Fitting a minibinder to a tryptophan on ribonuclease HI

A tryptophan sits on a helix of ribonuclease HI from Pelotomaculum, offering a broad aromatic ring among arginines and lysines. This is the site for our 79-residue minibinder. All the structures and binding outcomes here are predicted by computer, not measured.

The target sequence: MGLPDTMHTYTIYCDGSVLPHRQGKPSFAAFAACRGNTVVAEWSGRIEAVDVTAAELQAILEALQWAAGRRAKGVQVFTDSKAAVLTIQGRRLEKYMEILWQIRSLVKTLKASVNWVPREMNAYADGLCRKAARKYQQ

The starting binder: NFNFLEEGEMLLMLNPEFGKDFLEFLERVISGELSKEEALEELEKHKKRAERLPKMAKLFMDVTEEELRENGASGIKKQ

Predicted complex (target, then binder):
């Protein structure tokens, strides 16, 4: 087979979270990559984030980096964070400058989109993020 | 909404000398001084310099190359 993974498109659901009442405010991110209705890859982990919007942006970045590694094009990324979507679409904010540069560069090269969805439509990614947080607390 | 000059300003924070050179390169592409083929040839020199810089510099070179190949100077200028 020549380059079968260069023609893949994906829908990727993302979630980020912060545990605000624990020392250091530990933060987590997750994504689930789908082809059609089938989850074909997932990831979750502990991350560094200054606030919950940063955690949501990091989840989006992780998803885009995963897609770039697979040489995907036309990727649709979904988040339940209106703040993350508006921040990506808005002017470069000093607070998120480096992560936004990375996200915007990847969105451009992958011809991706970052879209908002209602929280109930993001339950799988939310579950992954909660699982990562439970694992940390053990 | 991706503006090459605005996003390219981040290169100055990584390496002032490289960032200045690359922004001047982008201006020459925008002005029409370089043909598509000339721009791609010169970009290879910048890509080699970027190999010794943080990963974002290399990513930005790849983004610039893809746009030049697909849309030429108008892709760099339009935003």
């Amino acid at each position: 087979m020549g380059l079968p993974d260069t023609m893949h498109t994906y829908t990727i659901y993302c979630d980020g979270s912060v545990l605000p009442h624990r020392q250091g405010k530990p933060s987590f991110a997750a994504f689930a990559a789908c082809r059609g209705n089938t989850v074909v890859a997932e990831w979750s982990g502990r991350i560094e984030a200054v606030d919950v919007t940063a955690a949501e942006l990091q989840a989006i970045l992780e998803a885009l980096q995963w897609a770039a590694g697979r040489r995907a094009k036309g990727v649709q990324v979904f988040t339940d964070s209106k703040a993350a979507v508006l921040t990506i679409q808005g002017r470069r904010l000093e607070k998120y400058m480096e992560i936004l540069w990375q996200i915007r560069s990847l969105v451009k090269t992958l011809k991706a989109s970052v879209n908002w969805v209602p929280r109930e439509m993001n339950a799988y990614a939310d579950g992954l993020c909660r699982k990562a947080a439970r694992k940390y607390q053990q | 909404n991706f503006n090459f000059l605005e996003e390219g300003e981040m290169l100055l924070m990584l390496n002032p000398e490289f960032g200045k050179d690359f922004l001047e390169f982008l201006e020459r592409v925008i002005s029409g001084e370089l043909s598509k083929e000339e721009a791609l040839e010169e970009l290879e020199k910048h890509k080699k310099r970027a190999e010794r810089l943080p990963k974002m510099a290399k990513l930005f070179m790849d983004v610039t190359e893809e746009e030049l190949r697909e849309n030429g100077a108008s892709g760099i200028k339009k935003q």

That tryptophan is the target's Trp101. The binder's first helix meets it with Glu7, Met10, Leu11 and Leu14, and its fourth helix with Met56 and Phe60. Further along the fourth helix, glutamates pair with the target's Lys73, Lys108 and Lys111. Every swap is in the binder, and each trial is built on and compared with the running best, initially the starting design.

If we swap phenylalanine 2 to tyrosine and threonine 64 to valine, should we expect the binder to improve? Yes, a large improvement is expected. Position 2, in the opening loop, keeps its ring against the target's Arg104 and Lys108 but leaves Ser105. Position 64, in the fourth helix, has no lasting target contact either way. Elsewhere, Met56 reaches the target's Glu98 and Leu59 its Gln102, while Glu66 loses a hydrogen bond to Thr109. Tyrosine's hydroxyl may suit its polar surroundings, but neither swap can claim the gain alone. Both enter the running best.

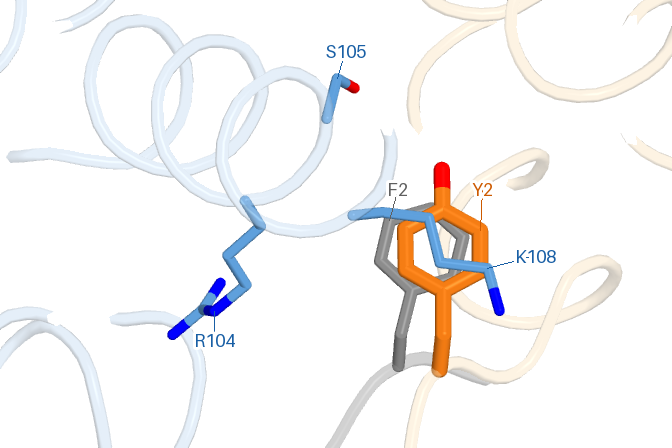
Phenylalanine 2 to tyrosine beside the target's Arg104, Ser105 and Lys108, with the old side chain gray, the new one orange and target residues blue. In every panel, a dashed line is a polar contact in that particular model; a bond that most other predictions lack is treated as absent in the text.

Is glutamate 66 to aspartate likely to be harmful to binding? No, it is likely neutral. This fourth-helix residue gives up its salt bridge to the target's Lys73 and only grazes Thr109. The bridge seems dispensable, as exposed charge pairs often are. Glu66 stays for now.

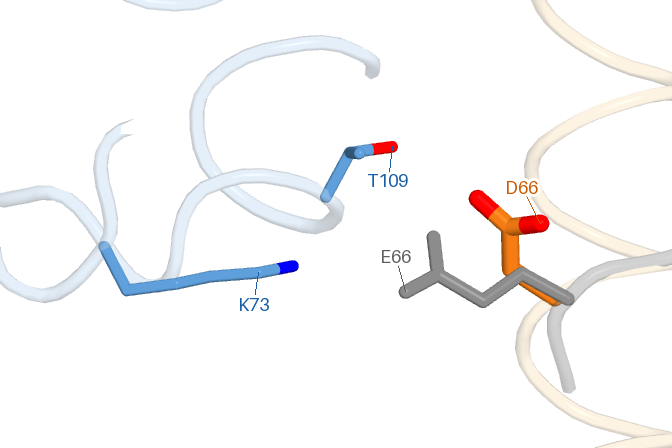
Glutamate 66 to aspartate, with the target's Lys73 and Thr109.

Would glutamate 7 to aspartate count as an affinity-maturing change? No, it sharply erodes predicted affinity. Glu7 forms a salt bridge with the target's Arg92, lies against Trp101 and Arg104, and has a backbone hydrogen bond with Trp101. Aspartate keeps the Trp101 contacts and bridges to both arginines, so the contacts do not explain the loss. Perhaps a side chain one carbon shorter reaches its partners only with strain. We keep glutamate.

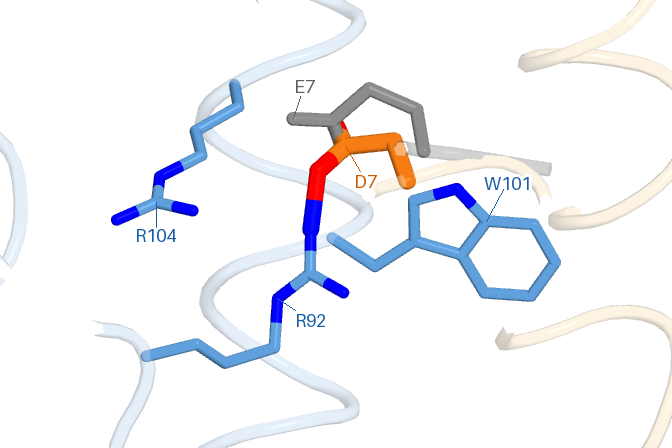
Glutamate 7 to aspartate among the target's Arg92, Trp101 and Arg104.

Is the binder improved by asparagine 3 to aspartate, alanine 57 to phenylalanine and valine 63 to leucine? It appears not, as predicted binding worsens greatly. Position 3 stays clear of the target, and Phe57 merely brushes Trp101, as alanine did. Leu63 adds the target's Thr109 to valine's contacts with Ser105 and Lys108. Tyr2 gains a hydrogen bond to Ser105, while Leu59 loses Gln102. The extra bulk may crowd the fourth helix, but no single swap can be blamed, and none is kept.

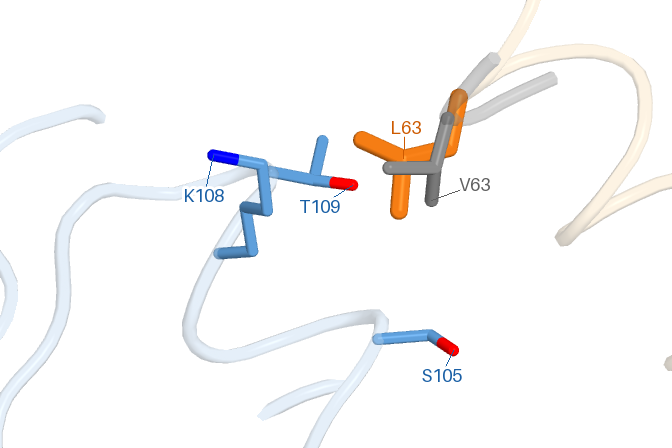
Valine 63 to leucine beside the target's Ser105, Lys108 and Thr109.

Gain, loss or no change from leucine 59 to alanine? A predicted loss. From the fourth helix, leucine covers the target's Gln102, Ser105 and Leu106, and alanine's methyl group reaches none of them. Glu7 also shifts, gaining a salt bridge to Arg104 but no longer resting against Trp101. The lost nonpolar cover is the likely cost, and leucine stays.

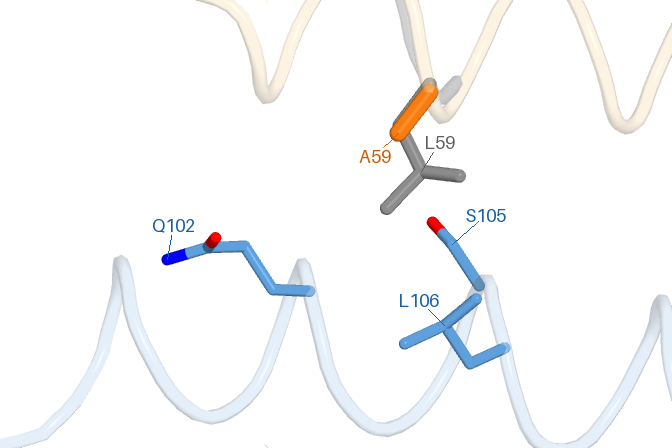
Leucine 59 to alanine, with the target's Gln102, Ser105 and Leu106.

Do methionine 56 to glutamine and alanine 57 to arginine strengthen binding? No, modelled binding gets weaker. Gln56 retains methionine's contacts with the target's Trp101 and Gln102 but loses Glu98, and Arg57 only skims Trp101. Small gains elsewhere, including a salt bridge from Glu7 to Arg104, do not compensate. Both swaps put polar groups near a ring that probably prefers greasy neighbors, and both are dropped.

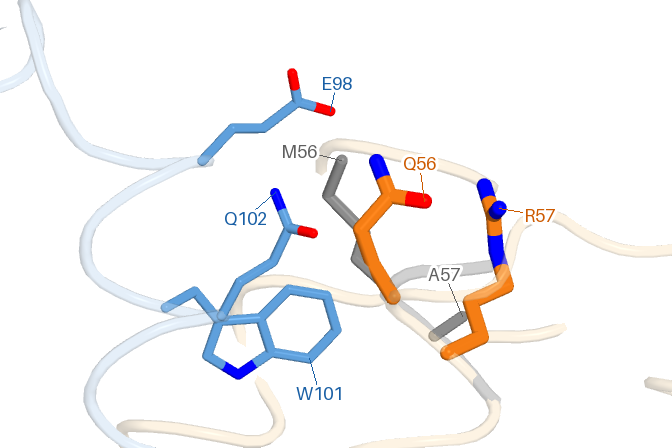
Methionine 56 to glutamine and alanine 57 to arginine near the target's Glu98, Trp101 and Gln102.

Should we expect improvement from methionine 13 to glutamate, glutamate 41 to alanine, aspartate 62 to asparagine and glutamate 66 to aspartate? Yes, improvement is expected. Position 13 has only a glancing contact with the target's Met97 before and after, positions 41 and 62 make no stable contact, and Asp66 again gives up Lys73. That last swap was neutral alone, which points toward the others or the combination, though the contacts offer no explanation. All four go into the running best.

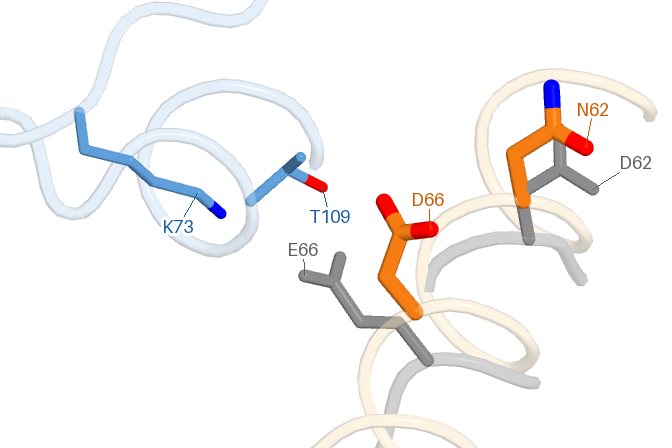
Glutamate 66 to aspartate and aspartate 62 to asparagine, with the target's Lys73 and Thr109.

Is alanine 57 to valine likely to harm binding? No, it is likely beneficial. Alanine hardly reaches the target's Trp101, whereas valine settles against it, although Phe4 eases away from Lys108 and Leu59 from Ser105. A compact nonpolar branch plausibly fills a small gap that the larger phenylalanine and arginine did not exploit in their mixed trials. Val57 is carried forward.

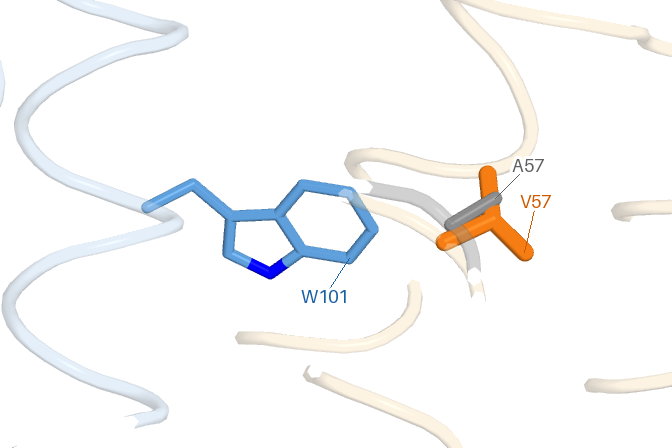
Alanine 57 to valine beside the target's Trp101.

Would lysine 36 to arginine, methionine 61 to tyrosine and asparagine 71 to glutamate mature affinity? No, predicted affinity falls steeply, and the model cannot place the binder reliably. None of the original residues, in the third and fourth helices, holds a contact with the target. The damage may therefore lie in the binder's own fold, and the set is discarded.

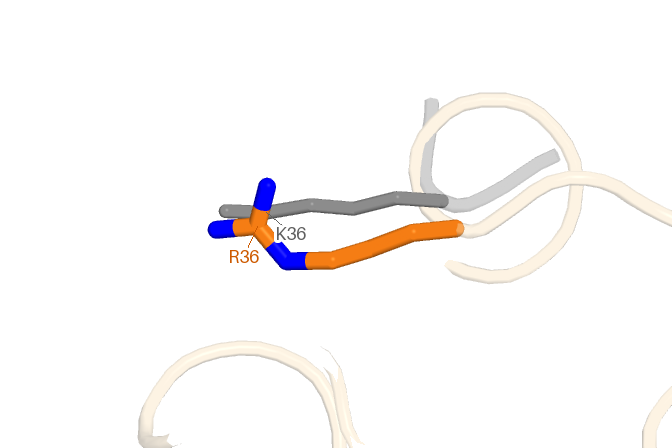
Lysine 36 to arginine, overlaid on the earlier design's pose, with no target residue close enough to draw.

Is the binder improved by tyrosine 2 to glycine, leucine 11 to lysine and glutamate 70 to histidine? It appears not, with far worse predicted binding and no trustworthy docking. The originals meet the target's Lys108, Trp101 and Lys111, respectively. The swaps remove a ring, put a charge into the nonpolar cluster and take away a salt bridge's acid. Any could hurt, and none is kept.

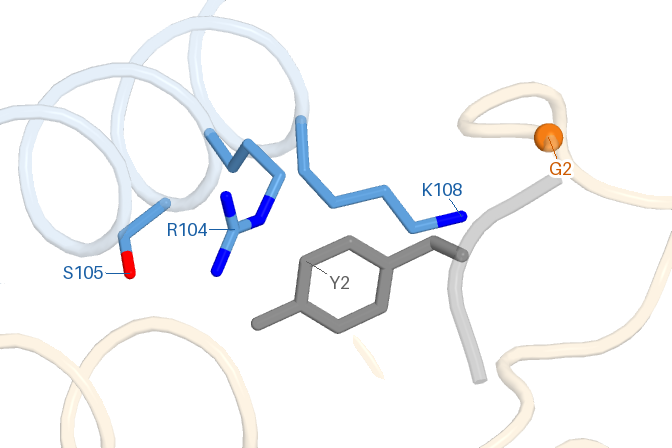
Tyrosine 2 to glycine, overlaid on the earlier pose, with the target's Arg104, Ser105 and Lys108.

Gain, loss or no change from glutamate 7 to glutamine, leucine 14 to valine, phenylalanine 60 to asparagine and glutamate 67 to glutamine? A large predicted loss, with the binder's placement left uncertain. The glutamates had paired with the target's Arg104 and Lys108, and neutral amides cannot form salt bridges. Leu14 and Phe60 had flanked Trp101, which smaller side chains would probably cover less well. The running best stands.

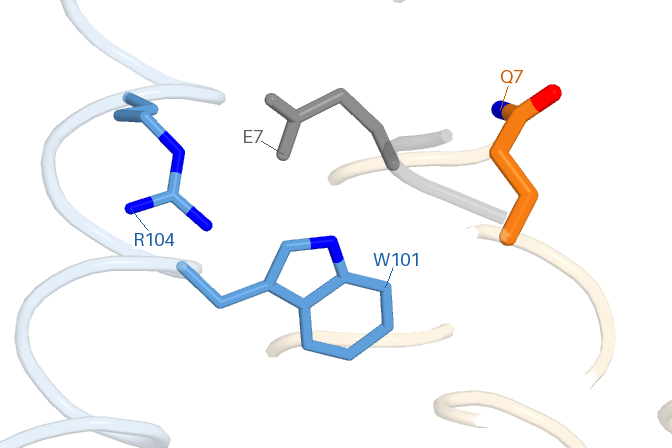
Glutamate 7 to glutamine, overlaid on the earlier pose, with the target's Trp101 and Arg104.

Do leucine 14 to phenylalanine, leucine 59 to tyrosine and phenylalanine 60 to valine strengthen binding? No, predicted binding gets much weaker, and no dependable complex emerges. Leu14 and Phe60 had rested against the target's Trp101, and Leu59 against Gln102 and Leu106. The replacements are still largely hydrophobic, which suggests that shape matters here as well as greasiness. All are dropped.

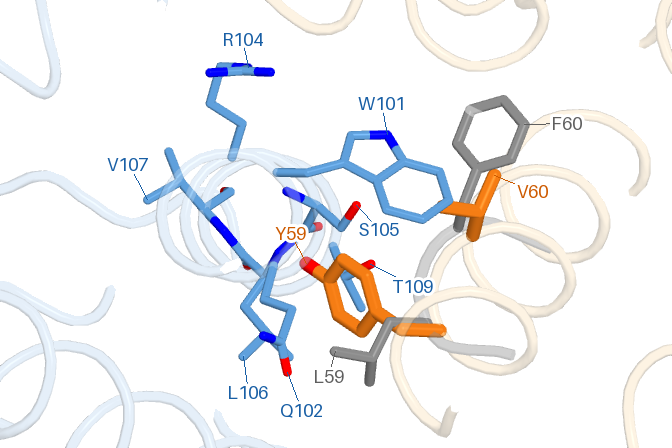
Leucine 59 to tyrosine and phenylalanine 60 to valine, overlaid on the earlier pose, along the target's helix from Trp101 to Thr109.

If we introduce tyrosine 2 to arginine, phenylalanine 4 to leucine, leucine 59 to proline and glutamate 67 to aspartate, should the binder improve? No, expect a steep decline, with no clear binding position. Tyr2, Glu67 and, faintly, Phe4 had all met the target's Lys108, which could repel an incoming arginine. Proline removes the leucine that covered Leu106 and tends to break helices. The causes cannot be separated, and nothing is carried forward.

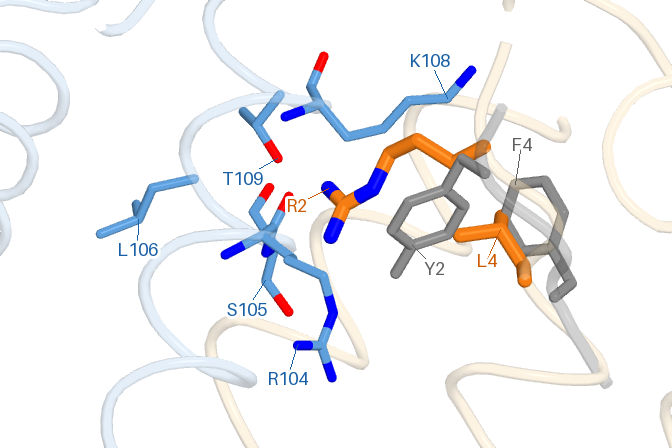
Tyrosine 2 to arginine and phenylalanine 4 to leucine, overlaid on the earlier pose, near the target's Arg104, Ser105 and Lys108.

Is methionine 61 to tyrosine, by itself, likely to be harmful? Yes, it is likely very harmful. Neither side chain stays in touch with the target, but other contacts shift: Leu14 gains the target's Met97 and Glu98, Met10 loses Glu98, and Leu59 trades Gln102 for Ser105. The rigid ring may disturb how the binder's helices fit together, which could also account for the earlier loss involving this swap. Methionine stays.

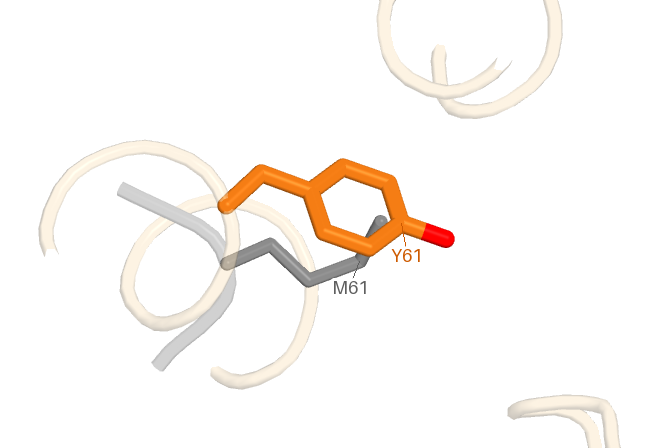
Methionine 61 to tyrosine, with no target residue near enough to show.

Would glutamate 7 to aspartate mature affinity in the current running best? No, predicted affinity again drops sharply. This time the salt bridge moves from the target's Arg104 to Arg92, while the backbone hydrogen bond with Trp101 survives. Aspartate has now fared badly in two backgrounds with different salt bridges, suggesting that length matters along with charge. Glu7 remains.

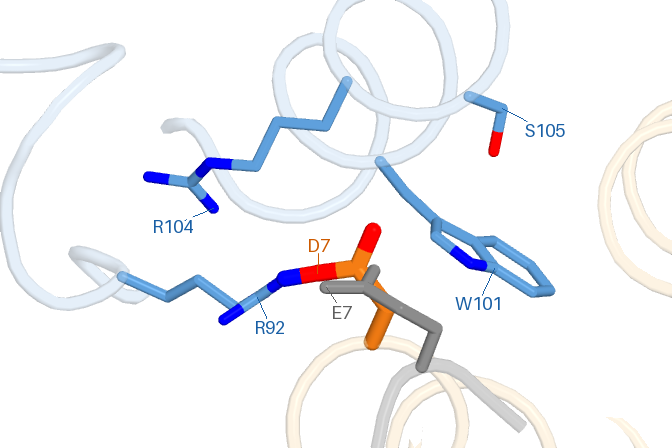
Glutamate 7 to aspartate, with the target's Arg92, Trp101, Arg104 and Ser105.

Is the binder improved by asparagine 15 to valine, asparagine 71 to glutamate and alanine 73 to proline? It appears so, as predicted binding gets better. These positions, in a loop and the fourth and fifth helices, make no lasting target contact before or after. Leu14 gains the target's Met97 and Glu98, and Leu59 trades Gln102 for Ser105, but the same shifts accompanied the loss with Tyr61, so they hardly explain the gain. The effect may be on the binder's own shape. All three join the running best.

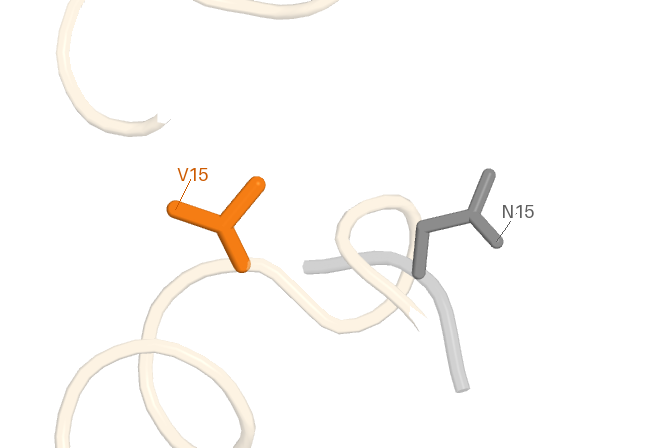
Asparagine 15 to valine, with the old binder overlaid on the new pose and no target residue close enough to draw.

Gain, loss or no change from tyrosine 2 to histidine? A large predicted loss, and the model no longer settles on a placement. Tyrosine had lain against the target's Lys108. Histidine's smaller, more polar ring probably makes a poorer partner for lysine's hydrocarbon stem and charged tip. With no other swap to share the blame, this loop position looks important, and Tyr2 stays.

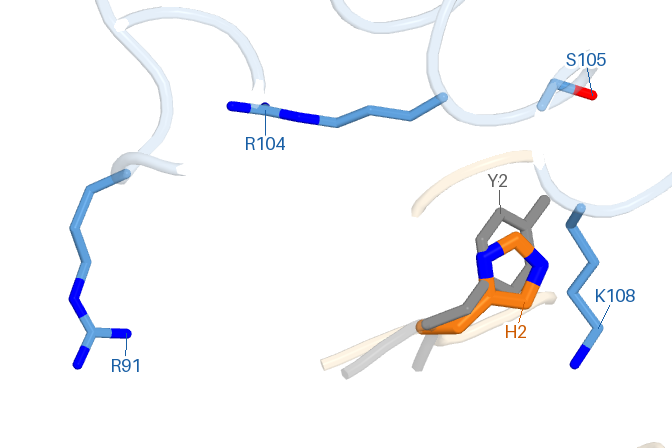
Tyrosine 2 to histidine near the target's Arg91, Arg104, Ser105 and Lys108.

Does asparagine 62 to aspartate strengthen binding? No, predicted binding stays about the same. Neither residue engages the target from this spot on the fourth helix. Since the swap reverses an earlier one, Asn62 probably contributed little to that group's gain. The running best keeps asparagine.

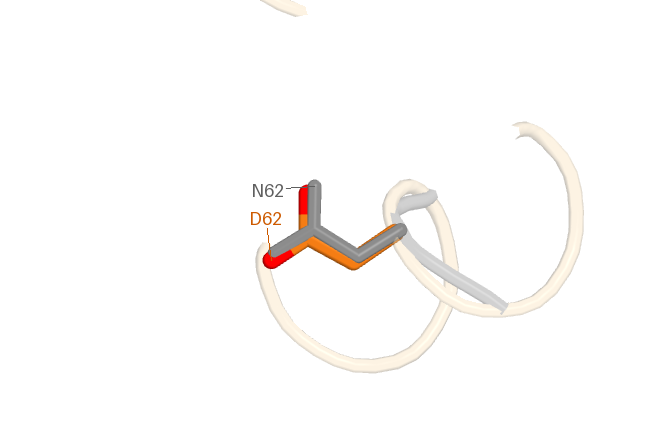
Asparagine 62 to aspartate, with no target residue near enough to show.

Should we expect improvement from tyrosine 2 to tryptophan, glutamate 13 to lysine and glutamate 67 to alanine? No, expect a large decline. Trp2 spreads across the target's Arg104 and Ser105 as well as Lys108, but Lys13 loses a faint contact with Met97 and Ala67 gives up the salt bridge to Lys108. A more positive binder may suit this basic site poorly, though the larger ring could also be at fault. None is kept.

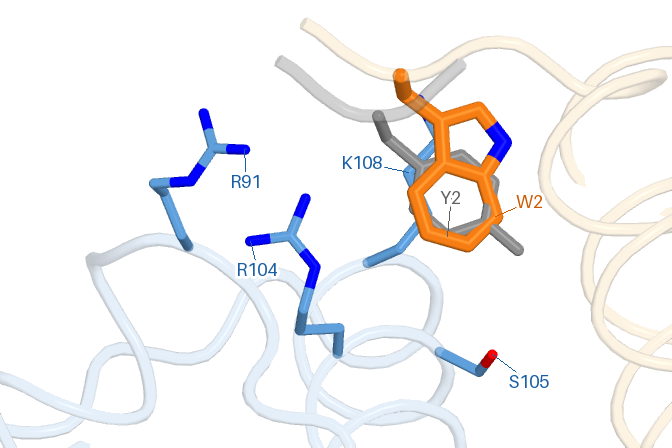
Tyrosine 2 to tryptophan near the target's Arg91, Arg104, Ser105 and Lys108.

The best design overall is the running best that gained Val15, Glu71 and Pro73. It also carries Tyr2, Glu13, Ala41, Val57, Asn62, Val64 and Asp66. It is predicted to bind far better than the start, with a confidently modelled interface.

Its sequence: NYNFLEEGEMLLELVPEFGKDFLEFLERVISGELSKEEALAELEKHKKRAERLPKMVKLFMNVVEDELREEGPSGIKKQ

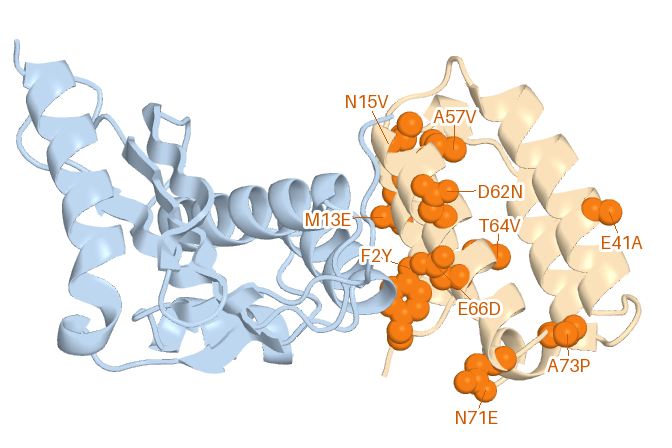
The final complex, with the target pale blue, the binder pale orange and side chains that differ from the start as orange spheres.

For this target, the predictions favor a well-fitted nonpolar cradle around Trp101, built from the binder's Met10, Leu11, Leu14, Met56 and Phe60, with a compact valine at 57. Leu59 and Val63 continue that cover toward the target's Leu106 and Thr109, while Tyr2 and Phe4 lie against its Lys108.

Around that core, the predictions favor acids facing the target's bases. The clearest case is a full-length glutamate at 7, pairing with Arg92 and Arg104, while Glu67 and Glu70 meet Lys108 and Lys111. Position 66 accepts either acid, and in the final model its aspartate does reach the target's Lys73 and Thr109.

The single swaps to avoid are aspartate at 7, alanine at 59, histidine at 2 and tyrosine at 61, even though that last position makes no steady contact with the target. Mixed trials also argue, less firmly, against polar residues in the cradle, reshuffling its bulk or removing the acids around it.